Client: How does a binder engage a site that is greasy in one part and positively charged in another? My target, a PH domain-containing protein from Pseudomonadota, presents phenylalanines and tryptophans alongside arginines and a lysine.

The target is: MEKPLIVTLEAAFAGFTFLPWFAWASNSLNPKLILHADHVEYRVLRTRTRPYGEIARVDYRKAPGTENVVLEFHGAKTTFIANTGLVRRAREAITLLHQQGCPLSERAQALLLPSGP

The starting nanobody is: DVQLVESGGGLVQPGGSLRLSCAASGRTSSINAMGWFRQAPGKEREFIGAISLVLGNTYYALSEKGRFTISRDNSKNTLYLQMNSLRPEDTAVYYCAAFELLEDEDDYISYWGQGTLVTVSS

In silico complex, binder last:
Amino acid sequence: MEKPLIVTLEAAFAGFTFLPWFAWASNSLNPKLILHADHVEYRVLRTRTRPYGEIARVDYRKAPGTENVVLEFHGAKTTFIANTGLVRRAREAITLLHQQGCPLSERAQALLLPSGP
Amino acid sequence: DVQLVESGGGLVQPGGSLRLSCAASGRTSSINAMGWFRQAPGKEREFIGAISLVLGNTYYALSEKGRFTISRDNSKNTLYLQMNSLRPEDTAVYYCAAFELLEDEDDYISYWGQGTLVTVSS
Repeated sequence: MEKPLIVTLEAAFAGFTFLPWFAWASNSLNPKLILHADHVEYRVLRTRTRPYGEIARVDYRKAPGTENVVLEFHGAKTTFIANTGLVRRAREAITLLHQQGCPLSERAQALLLPSGP
Repeated sequence: DVQLVESGGGLVQPGGSLRLSCAASGRTSSINAMGWFRQAPGKEREFIGAISLVLGNTYYALSEKGRFTISRDNSKNTLYLQMNSLRPEDTAVYYCAAFELLEDEDDYISYWGQGTLVTVSS
């Protein structure tokens, strides 16, 4: 049985699909992002689980002091935003999401390249 | 129910400034974020910027290039949009919006004002 990847987070946020750089709900006490063999487990307000196939897009967003992995889901108008705090944590999570077949944004793909930002 | 009323629109010359206001009333304690949008004749609605009422942070669309500033007065439930260095391309109806996150976190309720017209013309 494969061991899940527990992604260390500084915080998790809820965002809008139409506002990719905006967060409007947060959890810095007990945020969660766990990448299981066939599903993702995550939390901003409530623990949620979804198969990787429901992930419509994985994005990467860097701002001063943050390294964010963003999950967009089919049929949802809100997004999950995970501040990993470290680029290496974000890259590890995005690498595994990519291996599970999740679509990557151009920014997320660039992070996996040797010369990416 | 939440009601939003924009004000402060009008005619302004290119290079000028204008401050828009959005007064929120009703069940405002349920609102998680507010923002400004605009719609020019014959174009789709365009996002300008937003503020989280939970986190206090702001976010701006790249198209405004630092000319617009969003702020709020919590004591008056009022959101502001300061617009500087106005151009004819900024002519539009400006809308205030408010957003309430639903319990399942997958969706939200949006509330919209009637809009206020800004005309930038020499």

Consultant: All structures and binding effects here are computed, so they are plausible estimates rather than measurements. Numbering is sequential along each chain, not an antibody scheme. The nanobody's three binding loops, or CDRs, initially cover target Phe16, Phe18, Trp21, Phe22 and Trp24, while an acidic stretch of CDR3 meets target Arg48, Arg50 and Lys77.

Client: With that nanobody as the baseline, is binding enhanced by S52T/L101E?

Consultant: No, predicted binding is diminished. Binder Ser52 originally rests against target Phe22 and Trp24, and binder Leu101 against that same tryptophan. This design has no reliable placement. A charge beside the ring may be costly, but either edit could be responsible.

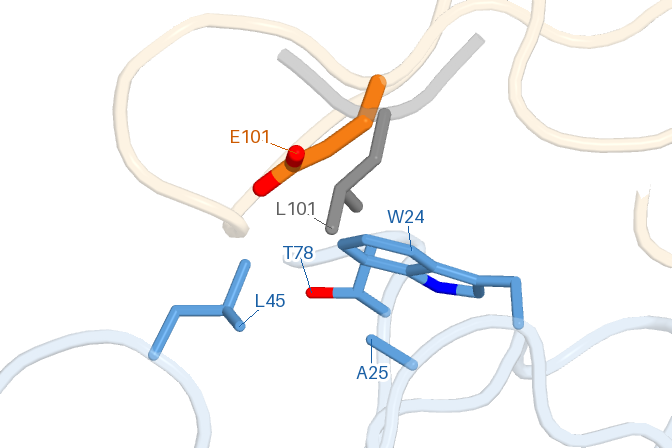
L101E near target Trp24 and Leu45, with the old side chain gray, the new one orange and target residues blue. Only one of the repeated predictions is pictured each time, with dashes for its possible hydrogen bonds; the discussion ignores those that don't recur across predictions.

Client: Should S52K/D104Q be avoided?

Consultant: Yes, modelled binding drops. In the baseline, binder Asp104 hydrogen-bonds through its backbone to target Arg48. Lysine may be too long for serine's place beside the aromatic rings, though no dependable complex emerges to show this.

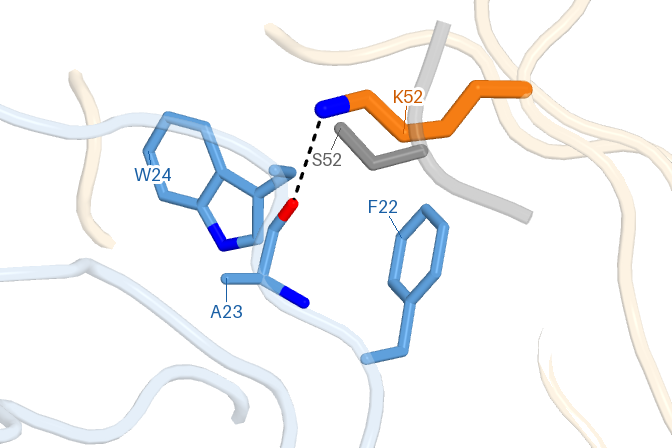
S52K beside target Phe22, Ala23 and Trp24.

Client: Does E105W/Y108T improve binding, or is it a liability?

Consultant: It's a predicted liability. Binder Glu105 normally bonds to the backbone of target Leu45 and Arg46, while binder Tyr108 lies against target Phe16, Phe18, Trp24 and Lys77. The new contacts are uncertain, but threonine probably cannot cover that much surface.

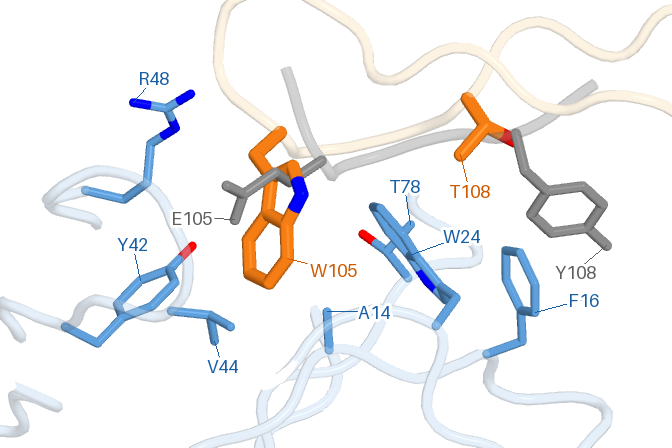
E105W/Y108T with target residues including Phe16, Trp24 and Arg48.

Client: Is the effect of F99Y/Y108T on affinity positive, negative, or null?

Consultant: Negative, by prediction. Binder Phe99, which contacts target Phe16, Phe18 and Trp24, gains a hydroxyl in oily surroundings, and binder Tyr108 again loses its ring. The docking is unresolved, and neither edit can be blamed alone.

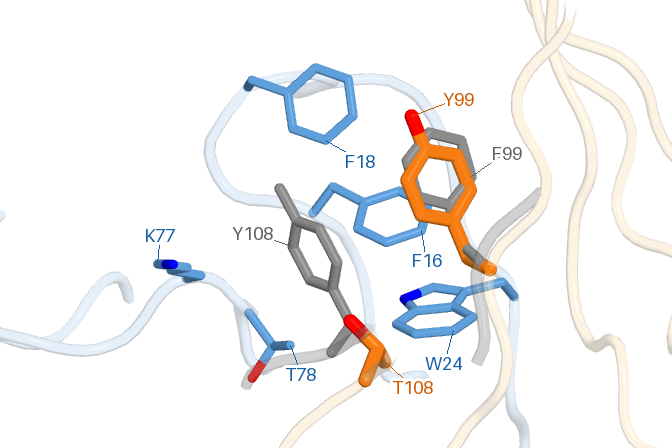
F99Y/Y108T laid onto the earlier design's pose, near target Phe16, Phe18 and Trp24.

Client: Does L101F enhance binding?

Consultant: No, expected binding is essentially unaltered. Phenylalanine keeps leucine's contact with target Trp24 and adds Thr78, but hydrogen bonds to target Arg46 and Arg48 disappear elsewhere. Gains and losses may cancel, and the starting nanobody remains the baseline.

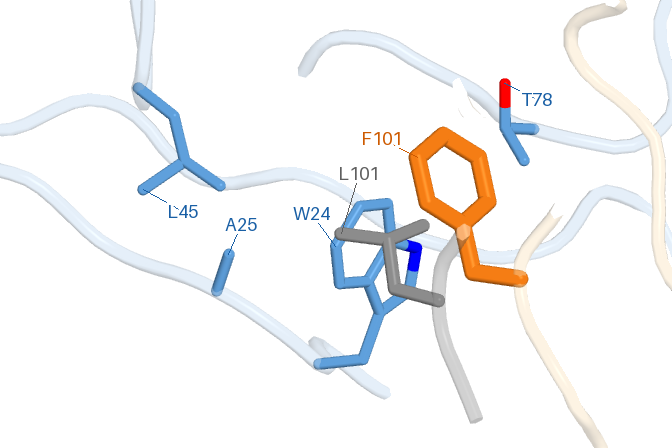
L101F beside target Trp24 and Thr78.

Client: Should I avoid N57T/D107N?

Consultant: No, it boosts predicted binding and becomes the baseline. Binder position 57 only grazes target Ala23 before and after. Binder position 107 exchanges a salt bridge with target Lys77 for a hydrogen bond to the backbone of target Gly75. A neutral amide may suit this loop because it sheds water more easily than a carboxylate, although the credit could belong to either edit.

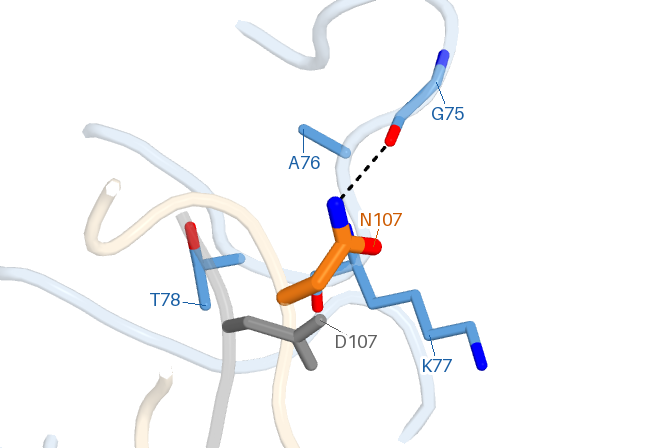
D107N beside target Gly75, Ala76 and Lys77.

Client: Is A50V/S52R an improvement or a liability?

Consultant: A liability, as modelled. Binder Ala50 touches target Phe22, and binder Ser52 in this baseline hydrogen-bonds to the backbone of target Trp24. Enlarging both may crowd the site, but the design settles into no trustworthy arrangement.

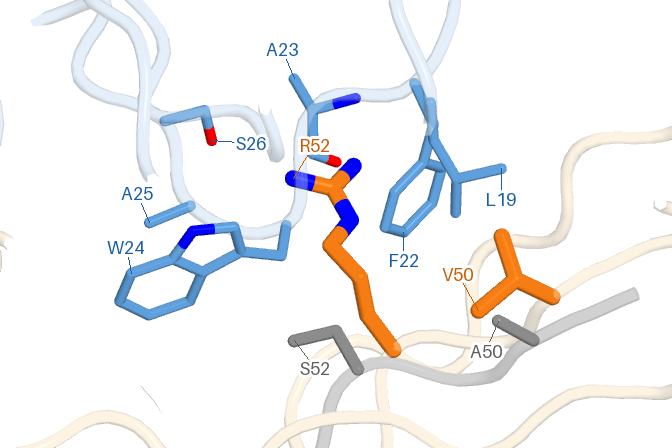
A50V/S52R near target Leu19, Phe22 and Trp24.

Client: Is L55I positive, negative, or null for affinity?

Consultant: Positive in the predictions, so it joins the baseline. The CDR2 leucine contacts target Trp24 and Ala25, and isoleucine keeps both while reaching Ser26. Branching closer to the backbone may fit this target strand better without sacrificing hydrophobicity.

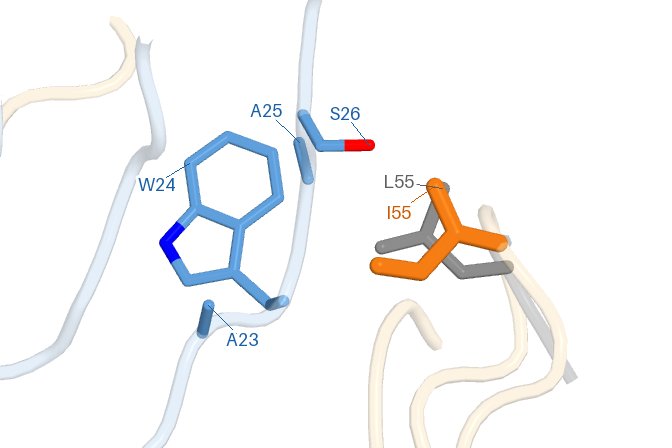
L55I alongside target Trp24, Ala25 and Ser26.

Client: Is binding enhanced by N32A/Y59L?

Consultant: Yes, predicted binding is greatly enhanced, and both edits carry forward. In CDR1, Asn32 has no consistent partner, whereas alanine sits against target Trp24. In CDR2, leucine preserves tyrosine's contacts with target Trp21 and Phe22. Compact nonpolar groups plausibly suit these rings, but the two contributions cannot be separated.

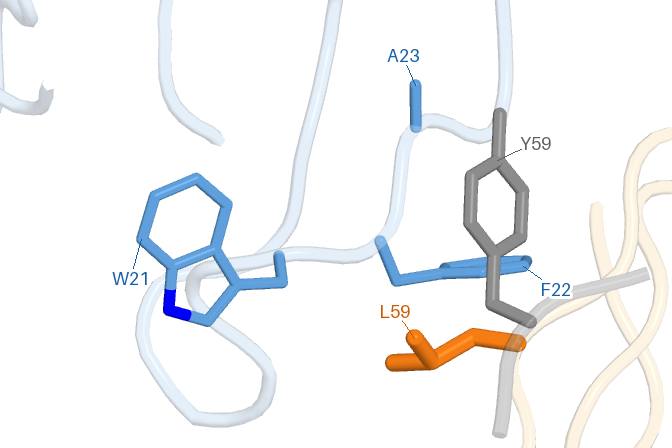
Y59L beside target Trp21 and Phe22.

Client: Should A33L/D106Y be avoided?

Consultant: Yes, computed binding drops sharply. Binder position 33 still touches target Phe16 and Phe22, though binder Ala32 loses target Trp24. Binder Asp106 gives up salt bridges to target Arg48 and Arg50; tyrosine lies against both and hydrogen-bonds to Arg48. Losing the charge is a likely cost, despite a new bridge from binder Glu105 to target Arg48, and the larger leucine may contribute.

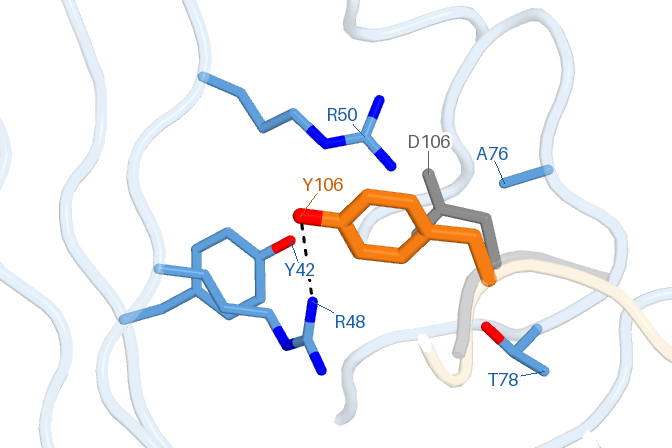
D106Y near target Arg48, Arg50 and Ala76.

Client: Does S52H improve binding, or is it a liability?

Consultant: It's a major predicted liability. Histidine retains serine's packing and hydrogen bond with target Trp24, yet binder Ala32 and Ile55 lose that tryptophan, and binder Ala33 loses target Phe16. This lone edit suggests that bulk here displaces neighbours, consistent with the earlier threonine, lysine and arginine designs.

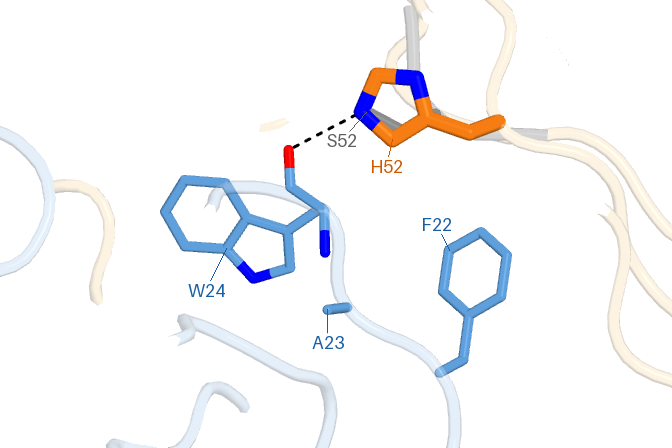
S52H beside target Phe22, Ala23 and Trp24.

Client: Is the effect of N107D/Y108R positive, negative, or null?

Consultant: Strongly negative for modelled affinity. Binder Asn107 in the baseline bonds to the backbone of target Gly75 and Lys77, and binder Tyr108 covers target Phe16, Phe18 and Lys77. The new geometry is unreliable. Arginine presumably suits neither the oily patch nor the lysine, but the restored aspartate may also matter.

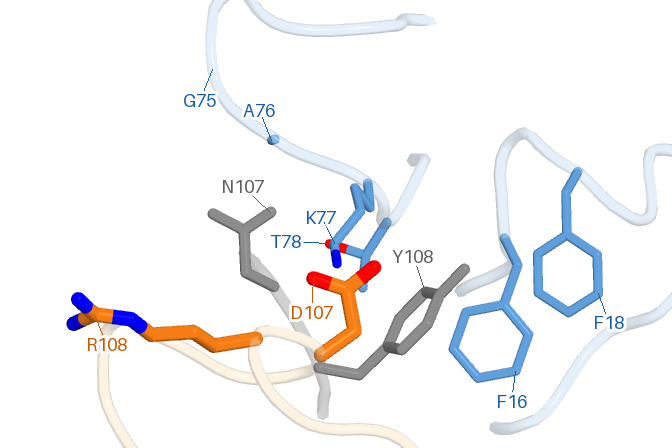
N107D/Y108R laid onto the earlier design's pose, near target Phe16, Phe18 and Lys77.

Client: Does N107W enhance binding?

Consultant: No, it is expected to diminish it. Tryptophan keeps the hydrogen bond to target Gly75 but loses the one to Lys77. Binder Asp106 also loses a bond to target Thr78, and binder Glu105 its bridge to target Arg46, suggesting that the large ring disturbs this stretch of CDR3.

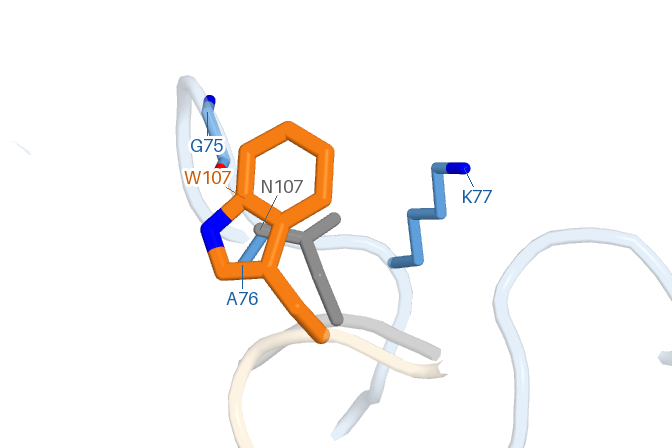
N107W beside target Gly75, Ala76 and Lys77.

Client: Should I steer clear of L59I/D104Q?

Consultant: Yes, predicted binding falls. Binder position 59 still meets target Trp21 and Phe22, and binder position 104 keeps its backbone bond to target Arg48. Packing shifts elsewhere, but the contacts don't clearly explain the result.

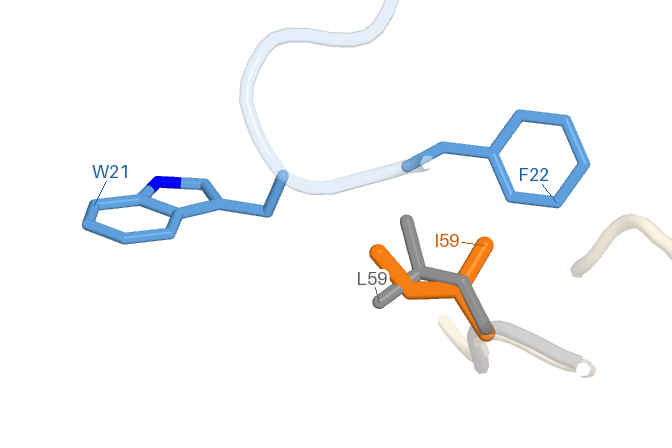
L59I next to target Trp21 and Phe22.

Client: Does L59D/F99I help binding or hurt it?

Consultant: It hurts, according to the predictions. Isoleucine retains phenylalanine's contacts with target Phe16 and Phe18, while aspartate scarcely reaches target Trp21 and Phe22, which leucine covers. A short, charged group seems poorly matched to those rings, though losing the binder's ring may count too.

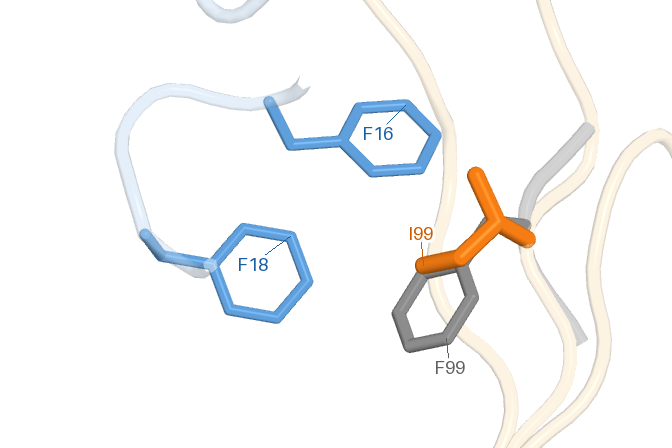
F99I beside target Phe16 and Phe18.

Client: Is S52T/E105Q positive, negative, or null for affinity?

Consultant: The computed effect is strongly negative. Threonine touches target Phe22 but loses serine's bond to the target Trp24 backbone, and binder Ile55 loses target Trp24 and Ala25. Glutamine gains contact with that tryptophan but forfeits glutamate's salt bridge to target Arg46. The extra methyl, the missing charge or both could be responsible.

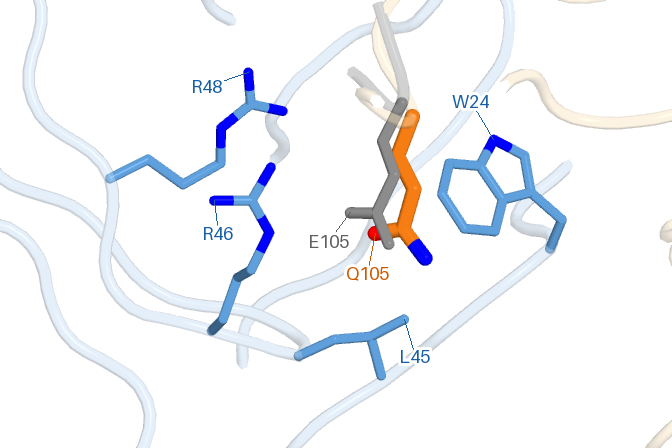
E105Q near target Trp24, Leu45 and Arg46.

Client: Is binding enhanced by E105W/N107E?

Consultant: No, modelled binding is diminished. Tryptophan leans on target Leu45 and Arg46 in place of the salt bridge. Glutamate at binder position 107 merely brushes the target loop, without asparagine's bonds to Gly75 and Lys77. Added packing apparently fails to repay the lost polar contacts.

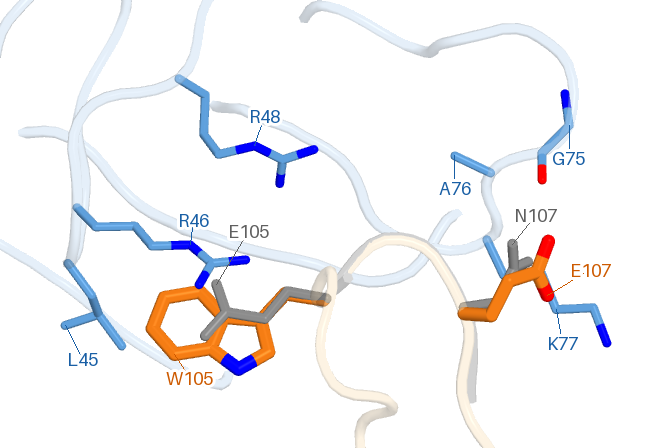
E105W/N107E with target Leu45, Arg46, Gly75 and Lys77.

Client: Which design comes out best overall?

Consultant: The one carrying N32A/L55I/N57T/Y59L/D107N. It is predicted to bind far better than the start, with a confidently modelled interface.

Its sequence is: DVQLVESGGGLVQPGGSLRLSCAASGRTSSIAAMGWFRQAPGKEREFIGAISLVIGTTLYALSEKGRFTISRDNSKNTLYLQMNSLRPEDTAVYYCAAFELLEDEDNYISYWGQGTLVTVSS

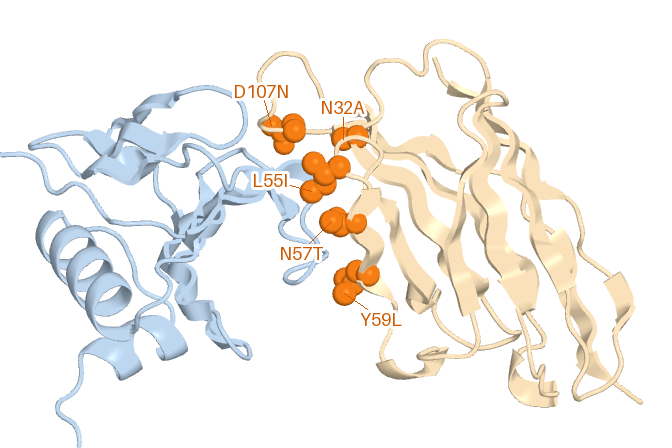
The whole final complex, with the target pale blue, the binder pale orange and side chains that differ from the start as orange spheres.

Client: What does this target want from a binder?

Consultant: Around target Trp21, Phe22 and Trp24, the predictions favor compact nonpolar side chains: binder Ala32, Ile55 and Leu59, with Ala33 and Ala50 left small. Binder position 101 accepts leucine or phenylalanine. Binder Ser52 and Thr57 hydrogen-bond to the target backbone there, while binder Phe99 and Tyr108 supply rings for target Phe16 and Phe18.

On the charged side, they favor acids with definite partners: binder Glu105 for target Arg46, and binder Asp106 for target Arg48 and Arg50. The target backbone around Gly75 appears to suit the binder's neutral Asn107.

Many of these preferences rest on paired edits and remain tentative. Taken together, the predictions argue against enlarging binder Ser52, putting bulk or negative charge at binder position 107, removing the acids that pair with arginines, and placing charges against the target's aromatic rings.